Q: The target is a putative endonuclease from Bacteroidota, and the binder is a nanobody; both are numbered sequentially along the chain shown.
Target sequence: MFYVYILYSESLNVYYKGFTSNVEGRLESHLLGKSDFTSKAKDWKLVYTMDFETKRLALVEEKRLKKLNRASIEKIIAK
Starting nanobody: DVQLQASGGGSVQAGGSLRLSCVASQNVIGSGESGWYRQVPGSQRERVALIIARFTIYAGSVEGRFTISRDNAKNSIYLQMNNLKPEDSAVYYCRASHSGVYWGQGTQVTVSS

In silico complex, binder last:
């Protein structure tokens, strides 16, 4: 399984979009501050996730999310 | 074959509490996404709560009233449902995503006013 996710930091007021096949290890790295971007805050909250059977499907969704403006991201999260 | 067994449903009065349990036959809960969904007849199944790594997400309608938890040693997830409302009445399904997607059979929750 492949996972697309969005993290939100209230302190930075930023959405971070990523994907992984190792959800436990990758999300834990974000919490421990071992990732370049997400190490900038300690208050990351998971606000969106979706699983996919293939890497290709996950990458298509990640690319789509990275092109969306803030209002569109917030609409997806609210659903 | 991975099997998820959901239990703990029942009938309660509005304002009451229930605790749902879901046990997996294999270790598919501790290292993937796990969660609870619910469905009323004639509607699509909706996400209620999920847990992935140390993160949780709740539907807005249940936030503050429901709590998802996980016990990796028991291959189990739980849903503590407090301050239940008639609109919480549904069949509740557990779901796990790991090597594939696995669903429990469901457990009925009925909340009477």
């Amino acid at each position: 399984m492949f996972y697309v996710y969005i993290l939100y930091s209230e302190s930075l007021n930023v959405y971070y979009k990523g994907f992984t096949s190792n959800v436990e290890g990758r999300l834990e790295s974000h919490l421990l501050g071992k990732s370049d971007f997400t190490s900038k805050a300690k208050d990351w909250k998971l606000v969106y996730t979706m699983d996919f059977e293939t890497k290709r499907l996950a990458l298509v969704e990640e690319k789509r999310l990275k092109k969306l403006n803030r209002a569109s991201i917030e609409k997806i999260i609210a659903k | 074959d991975v099997q998820l067994q959901a239990s703990g449903g029942g009938s309660v009065q509005a304002g009451g509490s229930l605790r749902l349990s879901c046990v997996a036959s294999q270790n598919v809960i501790g290292s993937g996404e796990s969660g609870w969904y619910r469905q009323v007849p004639g509607s699509q199944r909706e996400r209620v709560a999920l847990i992935i790594a140390r993160f949780t997400i709740y539907a807005g309608s249940v936030e503050g009233r429901f709590t998802i938890s996980r016990d990796n040693a028991k291959n189990s997830i739980y849903l503590q449902m407090n301050n239940l409302k008639p609109e919480d009445s549904a069949v509740y399904y557990c779901r796990a995503s790991h090597s594939g997607v696995y669903w429990g059979q469901g457990t009925q929750v009925t909340v009477s006013s």
The structures and effects discussed here are computed, not measured: likely, but unverified, predictions from a structural model. The first variant is Gly32Leu/Ile57Gln/Val101Ile. What do those binder residues do beforehand, and what happens?

A: Ile57, in CDR2, lies against the target's Leu46, Val47 and Tyr48. Gly32 in CDR1 and Val101 in CDR3 make only marginal contacts. Predicted affinity falls sharply, and the starting design remains the template. The model finds no reliable placement for the variant, so its new contacts can't be read. A plausible reason is that glutamine puts a polar side chain where an apolar one was touching Leu46 and Val47.

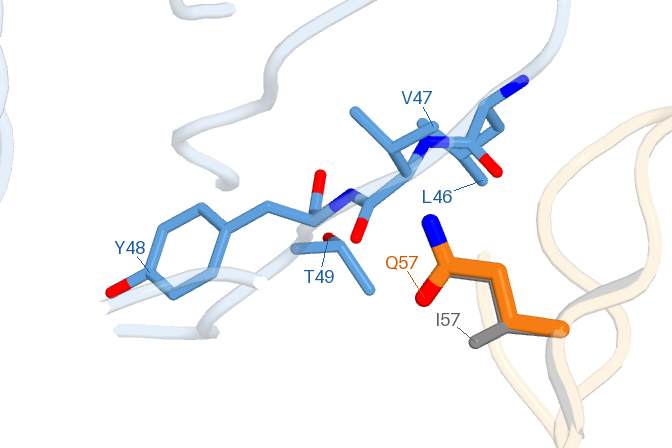
Ile57Gln, laid onto the earlier design's pose, near target residues Leu46, Val47, Tyr48 and Thr49; the old side chain is gray, the new one orange and the target's residues blue. Throughout, dashed lines are the polar contacts of just the one model drawn; the text counts only contacts that most of the models share.

Q: Next comes Glu33Pro/Ile52Thr, in CDR1 and CDR2. What is at stake?

A: Glu33 touches the target's Tyr3 and hydrogen-bonds to Thr49, but its negative charge sits close to the target's Asp51. Ile52 nestles among Tyr3, Val23 and Leu27. The variant comes out far behind in the prediction, so the template is unchanged. Again there is no trustworthy interface to inspect. Threonine is smaller and more polar than isoleucine, which probably suits Val23 and Leu27 less well, though the effect of Pro33 can't be separated.

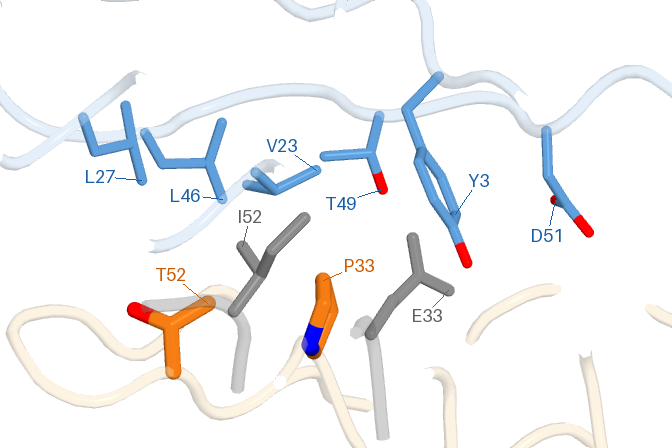
Glu33Pro and Ile52Thr near target residues Tyr3, Val23, Leu27, Leu46, Thr49 and Asp51.

Q: What about Glu33Tyr/Thr56Arg/Ser97Arg, which touches all three CDRs?

A: Glu33 has the contacts just described, and Thr56 only grazes the target's Leu46. Ser97, in CDR3, is busier: its backbone hydrogen-bonds to Tyr3, and its side chain hydrogen-bonds to both Tyr3 and Asp51. The combination is predicted to be deleterious, and the template stays. No dependable contacts emerge for the new residues. Arginine could in principle attract Asp51, but it is far bulkier than serine and may not fit the same space.

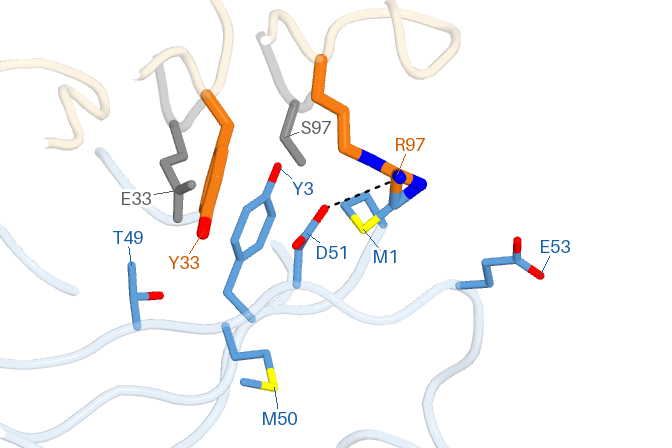
Glu33Tyr and Ser97Arg near target residues Met1, Tyr3, Thr49, Met50, Asp51 and Glu53.

Q: Consider Arg54Leu/Ser97Pro/Ser99Ala. What do the original residues contribute?

A: Arg54, in CDR2, forms a salt bridge with the target's Glu28. Ser97 holds Tyr3 and Asp51, while Ser99 makes slight contact with Met1. The modelled interaction gets much weaker, and the mutations are not carried forward. The model can't place this variant with confidence. Leucine cannot keep the salt bridge and proline cannot offer serine's side-chain hydrogen bonds, so either loss may contribute.

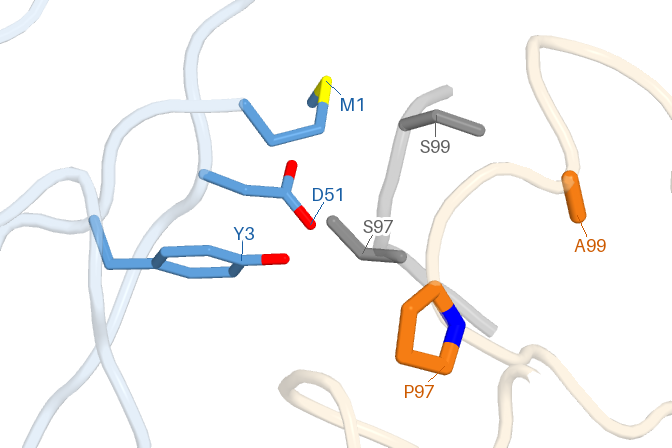
Ser97Pro and Ser99Ala, laid onto the earlier design's pose, near target residues Met1, Tyr3 and Asp51.

Q: Now two mutations within CDR2: Ile52Leu/Ile57Leu. Can such similar residues matter?

A: Before the change, Ile52 meets the target's Tyr3, Val23 and Leu27, and Ile57 meets Leu46, Val47 and Tyr48. The pair is predicted to be beneficial and becomes the new template. Leu52 keeps its neighbours and adds Leu46; Leu57 keeps the same three. The binder's Phe55 also gains Leu7, although Glu33 loses its hydrogen bond to Thr49. Extra apolar contact probably helps, but the two mutations aren't tested separately.

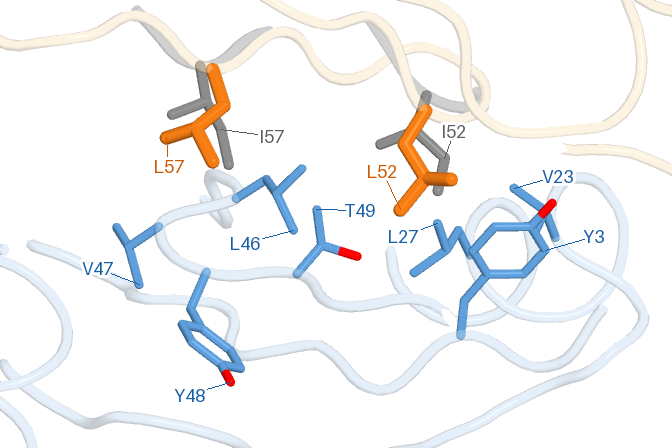
Ile52Leu and Ile57Leu near target residues Tyr3, Val23, Leu27, Leu46, Val47, Tyr48 and Thr49.

Q: From that template, what does Leu52Lys/Phe55Trp/Thr56Tyr do?

A: Leu52 has the four apolar and aromatic neighbours just listed. Phe55 reaches the target's Leu7, Leu27, Leu31, Lys45 and Leu46, and Thr56 still only brushes Leu46. Predicted affinity drops a long way, so the template holds. No confident arrangement is left to examine. Lysine brings a positive charge into a largely apolar site, a likely problem; whether tryptophan alone would be tolerated remains unknown.

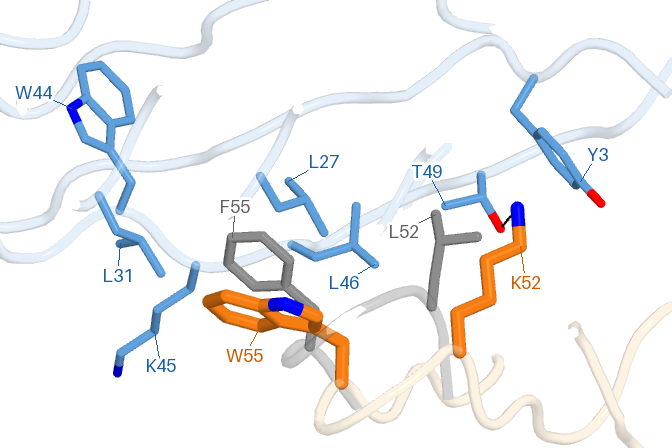
Leu52Lys and Phe55Trp near target residues Tyr3, Leu27, Leu31, Trp44, Lys45, Leu46 and Thr49.

Q: And Leu50Ala/Leu52Gly/Val101Glu?

A: Leu50, in CDR2, touches the target's Thr49; Leu52 fills its apolar site; Val101 has minor contact with Met1. This variant falls far behind in the prediction and is set aside, with its contacts too uncertain to describe. Glycine has no side chain to replace leucine's contacts at position 52, which probably costs a good deal, but the other two mutations may also contribute.

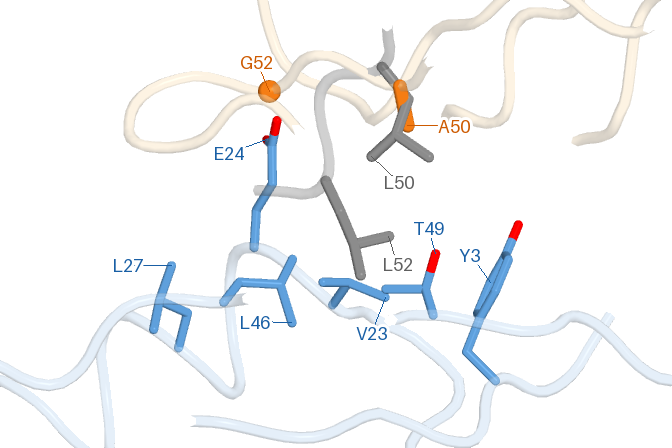
Leu50Ala and Leu52Gly near target residues Tyr3, Val23, Glu24, Leu27, Leu46 and Thr49.

Q: Arg54Ile/Phe55Ser changes two neighbours in CDR2. What do they touch in the current template?

A: Arg54 lies against the target's Leu31, and Phe55 covers Leu7, Leu27, Leu31, Lys45 and Leu46. The double mutation is predicted to be strongly deleterious; the template is retained. The model offers no firm placement for it. Serine is small and polar, so it presumably can't replace phenylalanine's broad apolar contact, while the share due to Ile54 is unresolved.

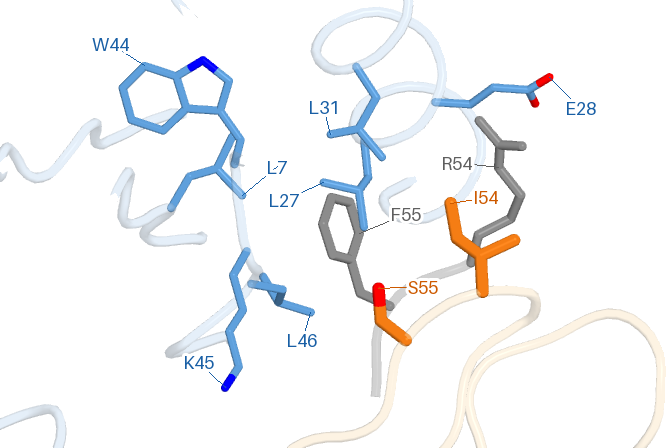
Arg54Ile and Phe55Ser near target residues Leu7, Leu27, Glu28, Leu31, Trp44, Lys45 and Leu46.

Q: What about Glu33Leu/His98Tyr, one mutation in CDR1 and one in CDR3?

A: Glu33 touches the target's Tyr3 but keeps a like charge near Asp51. His98 shares a backbone-to-backbone hydrogen bond with Met1. The variant comes out ahead in the prediction and becomes the template. Leu33 now contacts Tyr3, Thr49 and Asp51, whereas Tyr98 has only light contact with Met1 and Tyr3. Removing the charge clash may help, but Pro33 and Tyr33 removed it too, in losing combinations, so it can't be the whole story.

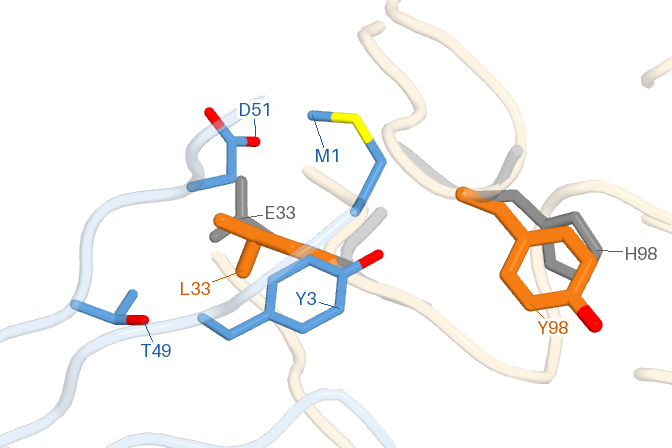
Glu33Leu and His98Tyr near target residues Met1, Tyr3, Thr49 and Asp51.

Q: With Leu33 and Tyr98 in place, how does Leu52Phe/Ala53Pro fare?

A: Leu52 sits against the target's Tyr3, Val23 and Leu27, and Ala53 against Leu27. Predicted affinity falls steeply, leaving the template as it was. Here the contacts are readable: the binder shifts, Phe52 touches Tyr3, Val23, Glu24 and Thr49 but no longer Leu27, and Pro53 moves to Glu24. Phenylalanine's larger ring may not fit leucine's place, though proline could equally drive the shift.

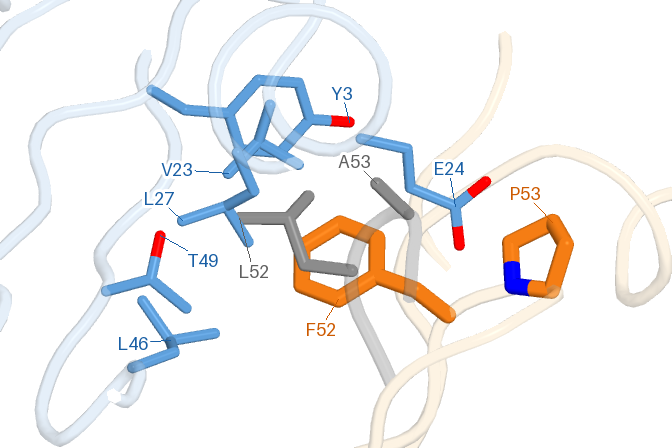
Leu52Phe and Ala53Pro near target residues Tyr3, Val23, Glu24, Leu27, Leu46 and Thr49.

Q: Gly32Ile/Leu57Thr adds bulk in CDR1 and polarity in CDR2. Is that a fair trade?

A: Gly32 scarcely meets the target's Tyr3; Leu57 contacts Leu46, Val47 and Tyr48. The modelled interaction becomes much weaker, and neither mutation is kept. Yet Ile32 gains contact with Tyr3 and Val23, and Thr57's side chain hydrogen-bonds to the backbone of Leu46 and Val47. Thr57 loses Tyr48, and Ala53 loses Leu27. Threonine's smaller apolar surface is a possible reason; evidently, added hydrogen bonds don't compensate.

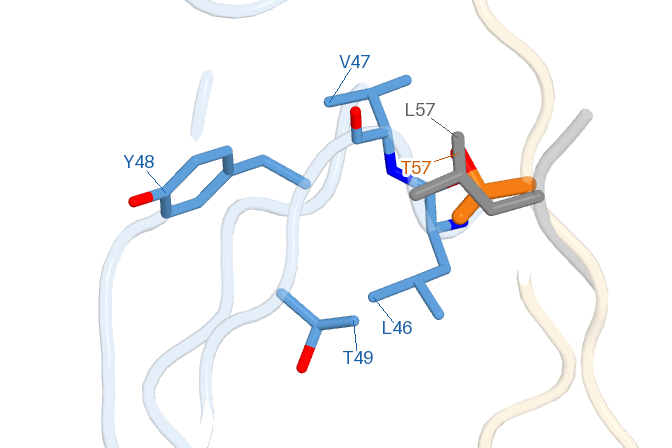
Leu57Thr near target residues Leu46, Val47, Tyr48 and Thr49.

Q: Next is Leu57Ile/Ser97Lys/Tyr98Ile. What changes?

A: In the template, Leu57 has its three strand contacts, Ser97 hydrogen-bonds to Tyr3 through its backbone and to Asp51 through its side chain, and Tyr98 lightly meets Met1 and Tyr3. The result is strongly deleterious in the prediction, and the template stands. Ile57 even adds Thr49, but the binder shifts: Lys97 touches Met1 and Asp51 without serine's hydrogen bonds, and Ile98 loses steady contact. Lysine's bulk may disturb the serine site, despite a charge opposite to Asp51's.

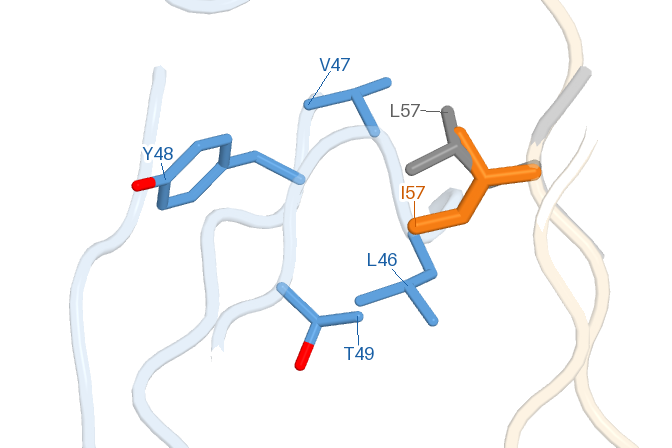
Leu57Ile near target residues Leu46, Val47, Tyr48 and Thr49.

Q: Gly30Ser/Leu52Met/Ala53Ser looks gentler. Is it?

A: Gly30, in CDR1, only skims the target's Glu24. Leu52 meets Tyr3, Val23 and Leu27, and Ala53 meets Leu27. The set is predicted to be about neutral, so the template isn't replaced. Met52 keeps all its neighbours and adds Leu46 and Thr49, Ser53 still touches Leu27, and Ser30 changes little. Methionine is, like leucine, flexible and apolar, which probably explains why it is tolerated.

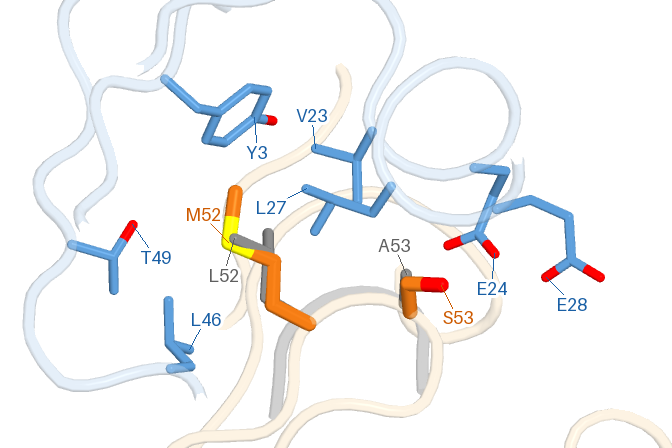
Leu52Met and Ala53Ser near target residues Tyr3, Val23, Glu24, Leu27, Glu28, Leu46 and Thr49.

Q: What follows from Leu57Val/Ser97Gly?

A: Both residues start with the contacts already described. Predicted affinity falls by a large margin, and the template carries on. Val57 keeps the target's Leu46 and Val47 but loses Tyr48; Gly97 has only faint contact with Asp51. Both new residues are smaller, and glycine lacks the side chain that hydrogen-bonds to Asp51, so lost contact is a reasonable explanation for the pair.

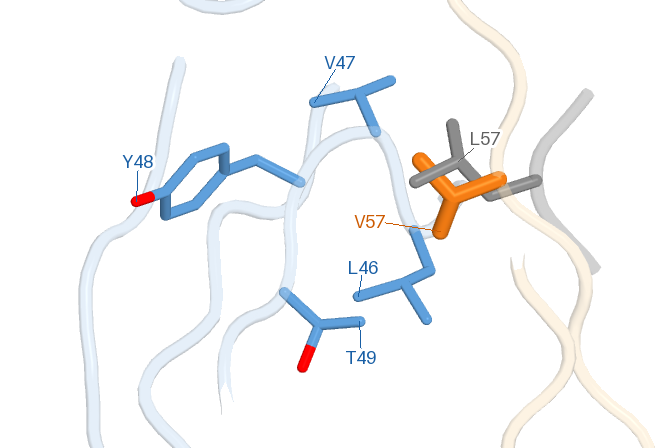
Leu57Val near target residues Leu46, Val47, Tyr48 and Thr49.

Q: Leu57Ile/Tyr98Ile returns with a different partner, Val101Thr, and Ser97 intact. Does that help?

A: Leu57 holds Leu46, Val47 and Tyr48, while Tyr98 and Val101 make slight contacts near the target's Met1. The variant still lands far behind, and the template is kept. Ile57 again gains Thr49, but Leu33 loses Tyr3, and both Leu52 and Ala53 lose Leu27. Those losses fit a weaker interface, but the contacts don't show which mutation causes them.

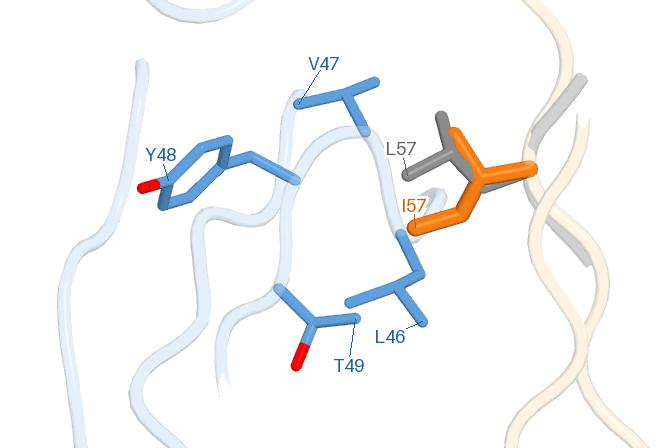
Leu57Ile near target residues Leu46, Val47, Tyr48 and Thr49.

Q: Then Leu57Tyr/Arg95Tyr, putting an aromatic residue in CDR2 and another in CDR3?

A: Leu57 has its usual three neighbours, and Arg95 forms a salt bridge with the target's Asp51. The double mutation is predicted to be highly deleterious, so Leu57 and Arg95 remain. Tyr57 loses Tyr48. Tyr95 hydrogen-bonds to Asp51 but, being neutral, can't replace the salt bridge, a likely part of the loss.

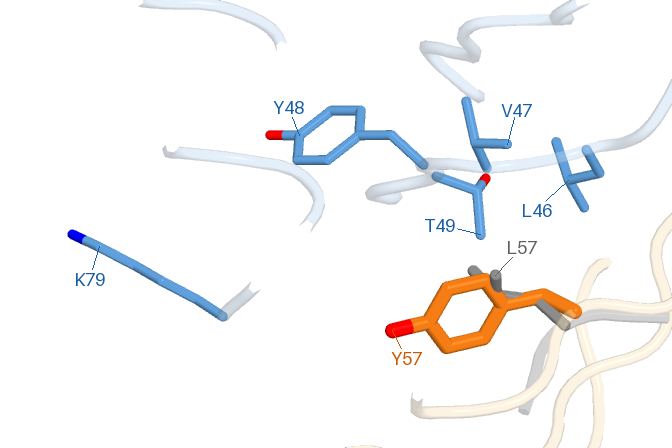
Leu57Tyr near target residues Leu46, Val47, Tyr48, Thr49 and Lys79.

Q: How about Leu52His/Tyr98Met?

A: Leu52 occupies the site formed by the target's Tyr3, Val23 and Leu27; Tyr98 makes light contact with Met1 and Tyr3. The modelled interaction weakens greatly, and the template persists. The new contacts can't be assigned reliably. Histidine is more polar than leucine, a probable mismatch with Val23 and Leu27, but Met98 isn't tested apart from it.

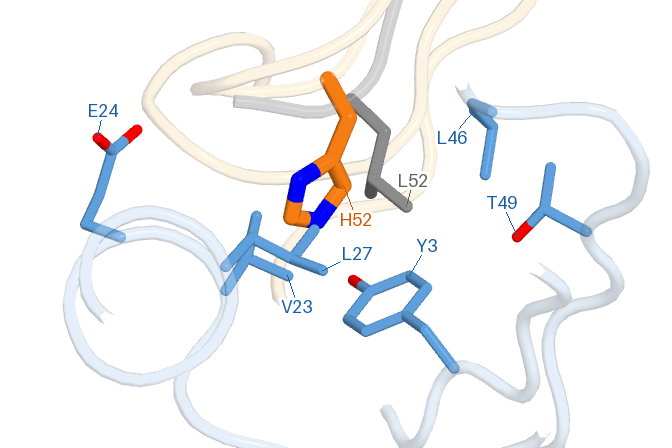
Leu52His, laid onto the earlier design's pose, near target residues Tyr3, Val23, Glu24, Leu27, Leu46 and Thr49.

Q: And Gly30Phe/Ala53Gly/Arg54Pro?

A: Gly30 hardly meets the target's Glu24, Ala53 touches Leu27, and Arg54 contacts Leu31 and makes a salt bridge with Glu28. The combination is predicted to be beneficial and replaces the template. Phe30 has no steady target contact, and Gly53 retains only a faint one with Val23. Pro54 gives up the salt bridge but touches Leu27 and Leu31, while Phe55 gains Trp44. These contacts don't clearly explain the improvement or single out one mutation.

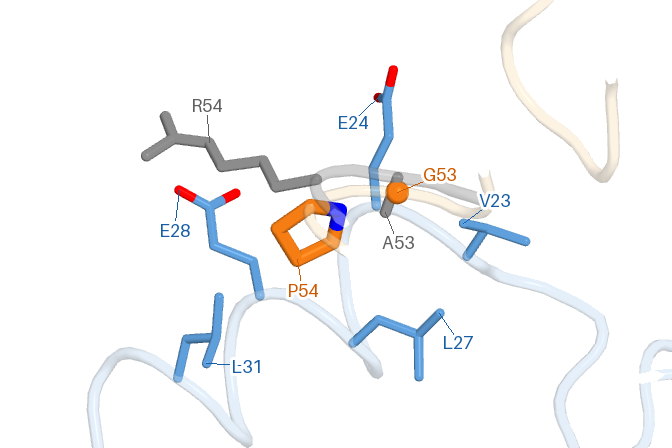
Ala53Gly and Arg54Pro near target residues Val23, Glu24, Leu27, Glu28 and Leu31.

Q: Which design is best overall?

A: This last variant is, with a large predicted gain over the start. It carries Gly30Phe, Glu33Leu, Ile52Leu, Ala53Gly, Arg54Pro, Ile57Leu and His98Tyr.
Best design: DVQLQASGGGSVQAGGSLRLSCVASQNVIFSGLSGWYRQVPGSQRERVALILGPFTLYAGSVEGRFTISRDNAKNSIYLQMNNLKPEDSAVYYCRASYSGVYWGQGTQVTVSS

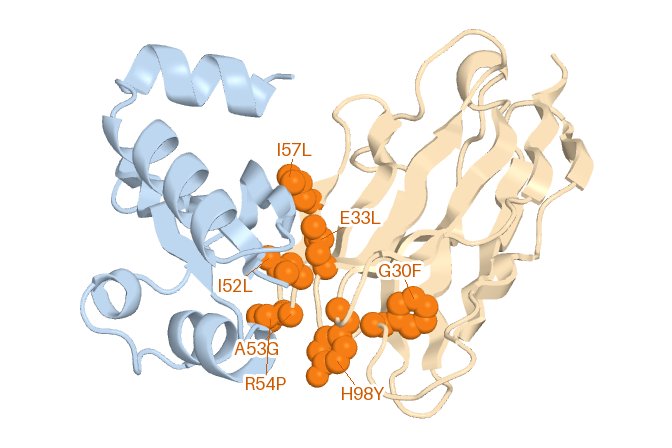
The whole final complex, with the target pale blue, the binder pale orange and the side chains that differ from the start shown as orange spheres.

Q: So what does this target want from a binder?

A: The predictions favor an apolar CDR2 surface flanked by a few precise polar contacts. Position 52 favors leucine, with methionine apparently tolerated, against the target's Tyr3, Val23, Leu27 and Leu46; variants with threonine, lysine, glycine, histidine or phenylalanine there all fare much worse. Phe55 is best kept for its broad contact, since the combinations with tryptophan or serine fail. Leucine is also favored at 57, beside Leu46, Val47 and Tyr48.

Near the target's Asp51, the predictions favor keeping Arg95 for its salt bridge and Ser97 for its hydrogen bonds; arginine, proline, lysine and glycine at 97 all appear in losing variants. Leucine at 33 is favored over an acidic residue. Arg47, never varied, hydrogen-bonds through its side chain to Thr49's backbone and seems worth keeping.

Position 54 is less settled: proline appears in the best design, but leucine and isoleucine appear in losing ones, so losing the salt bridge to Glu28 seems tolerable only in some contexts. What to avoid, then, is polar or charged residues at 52, and small or polar ones at 55 and 57. Because every variant combines mutations, these remain preferences to test one at a time.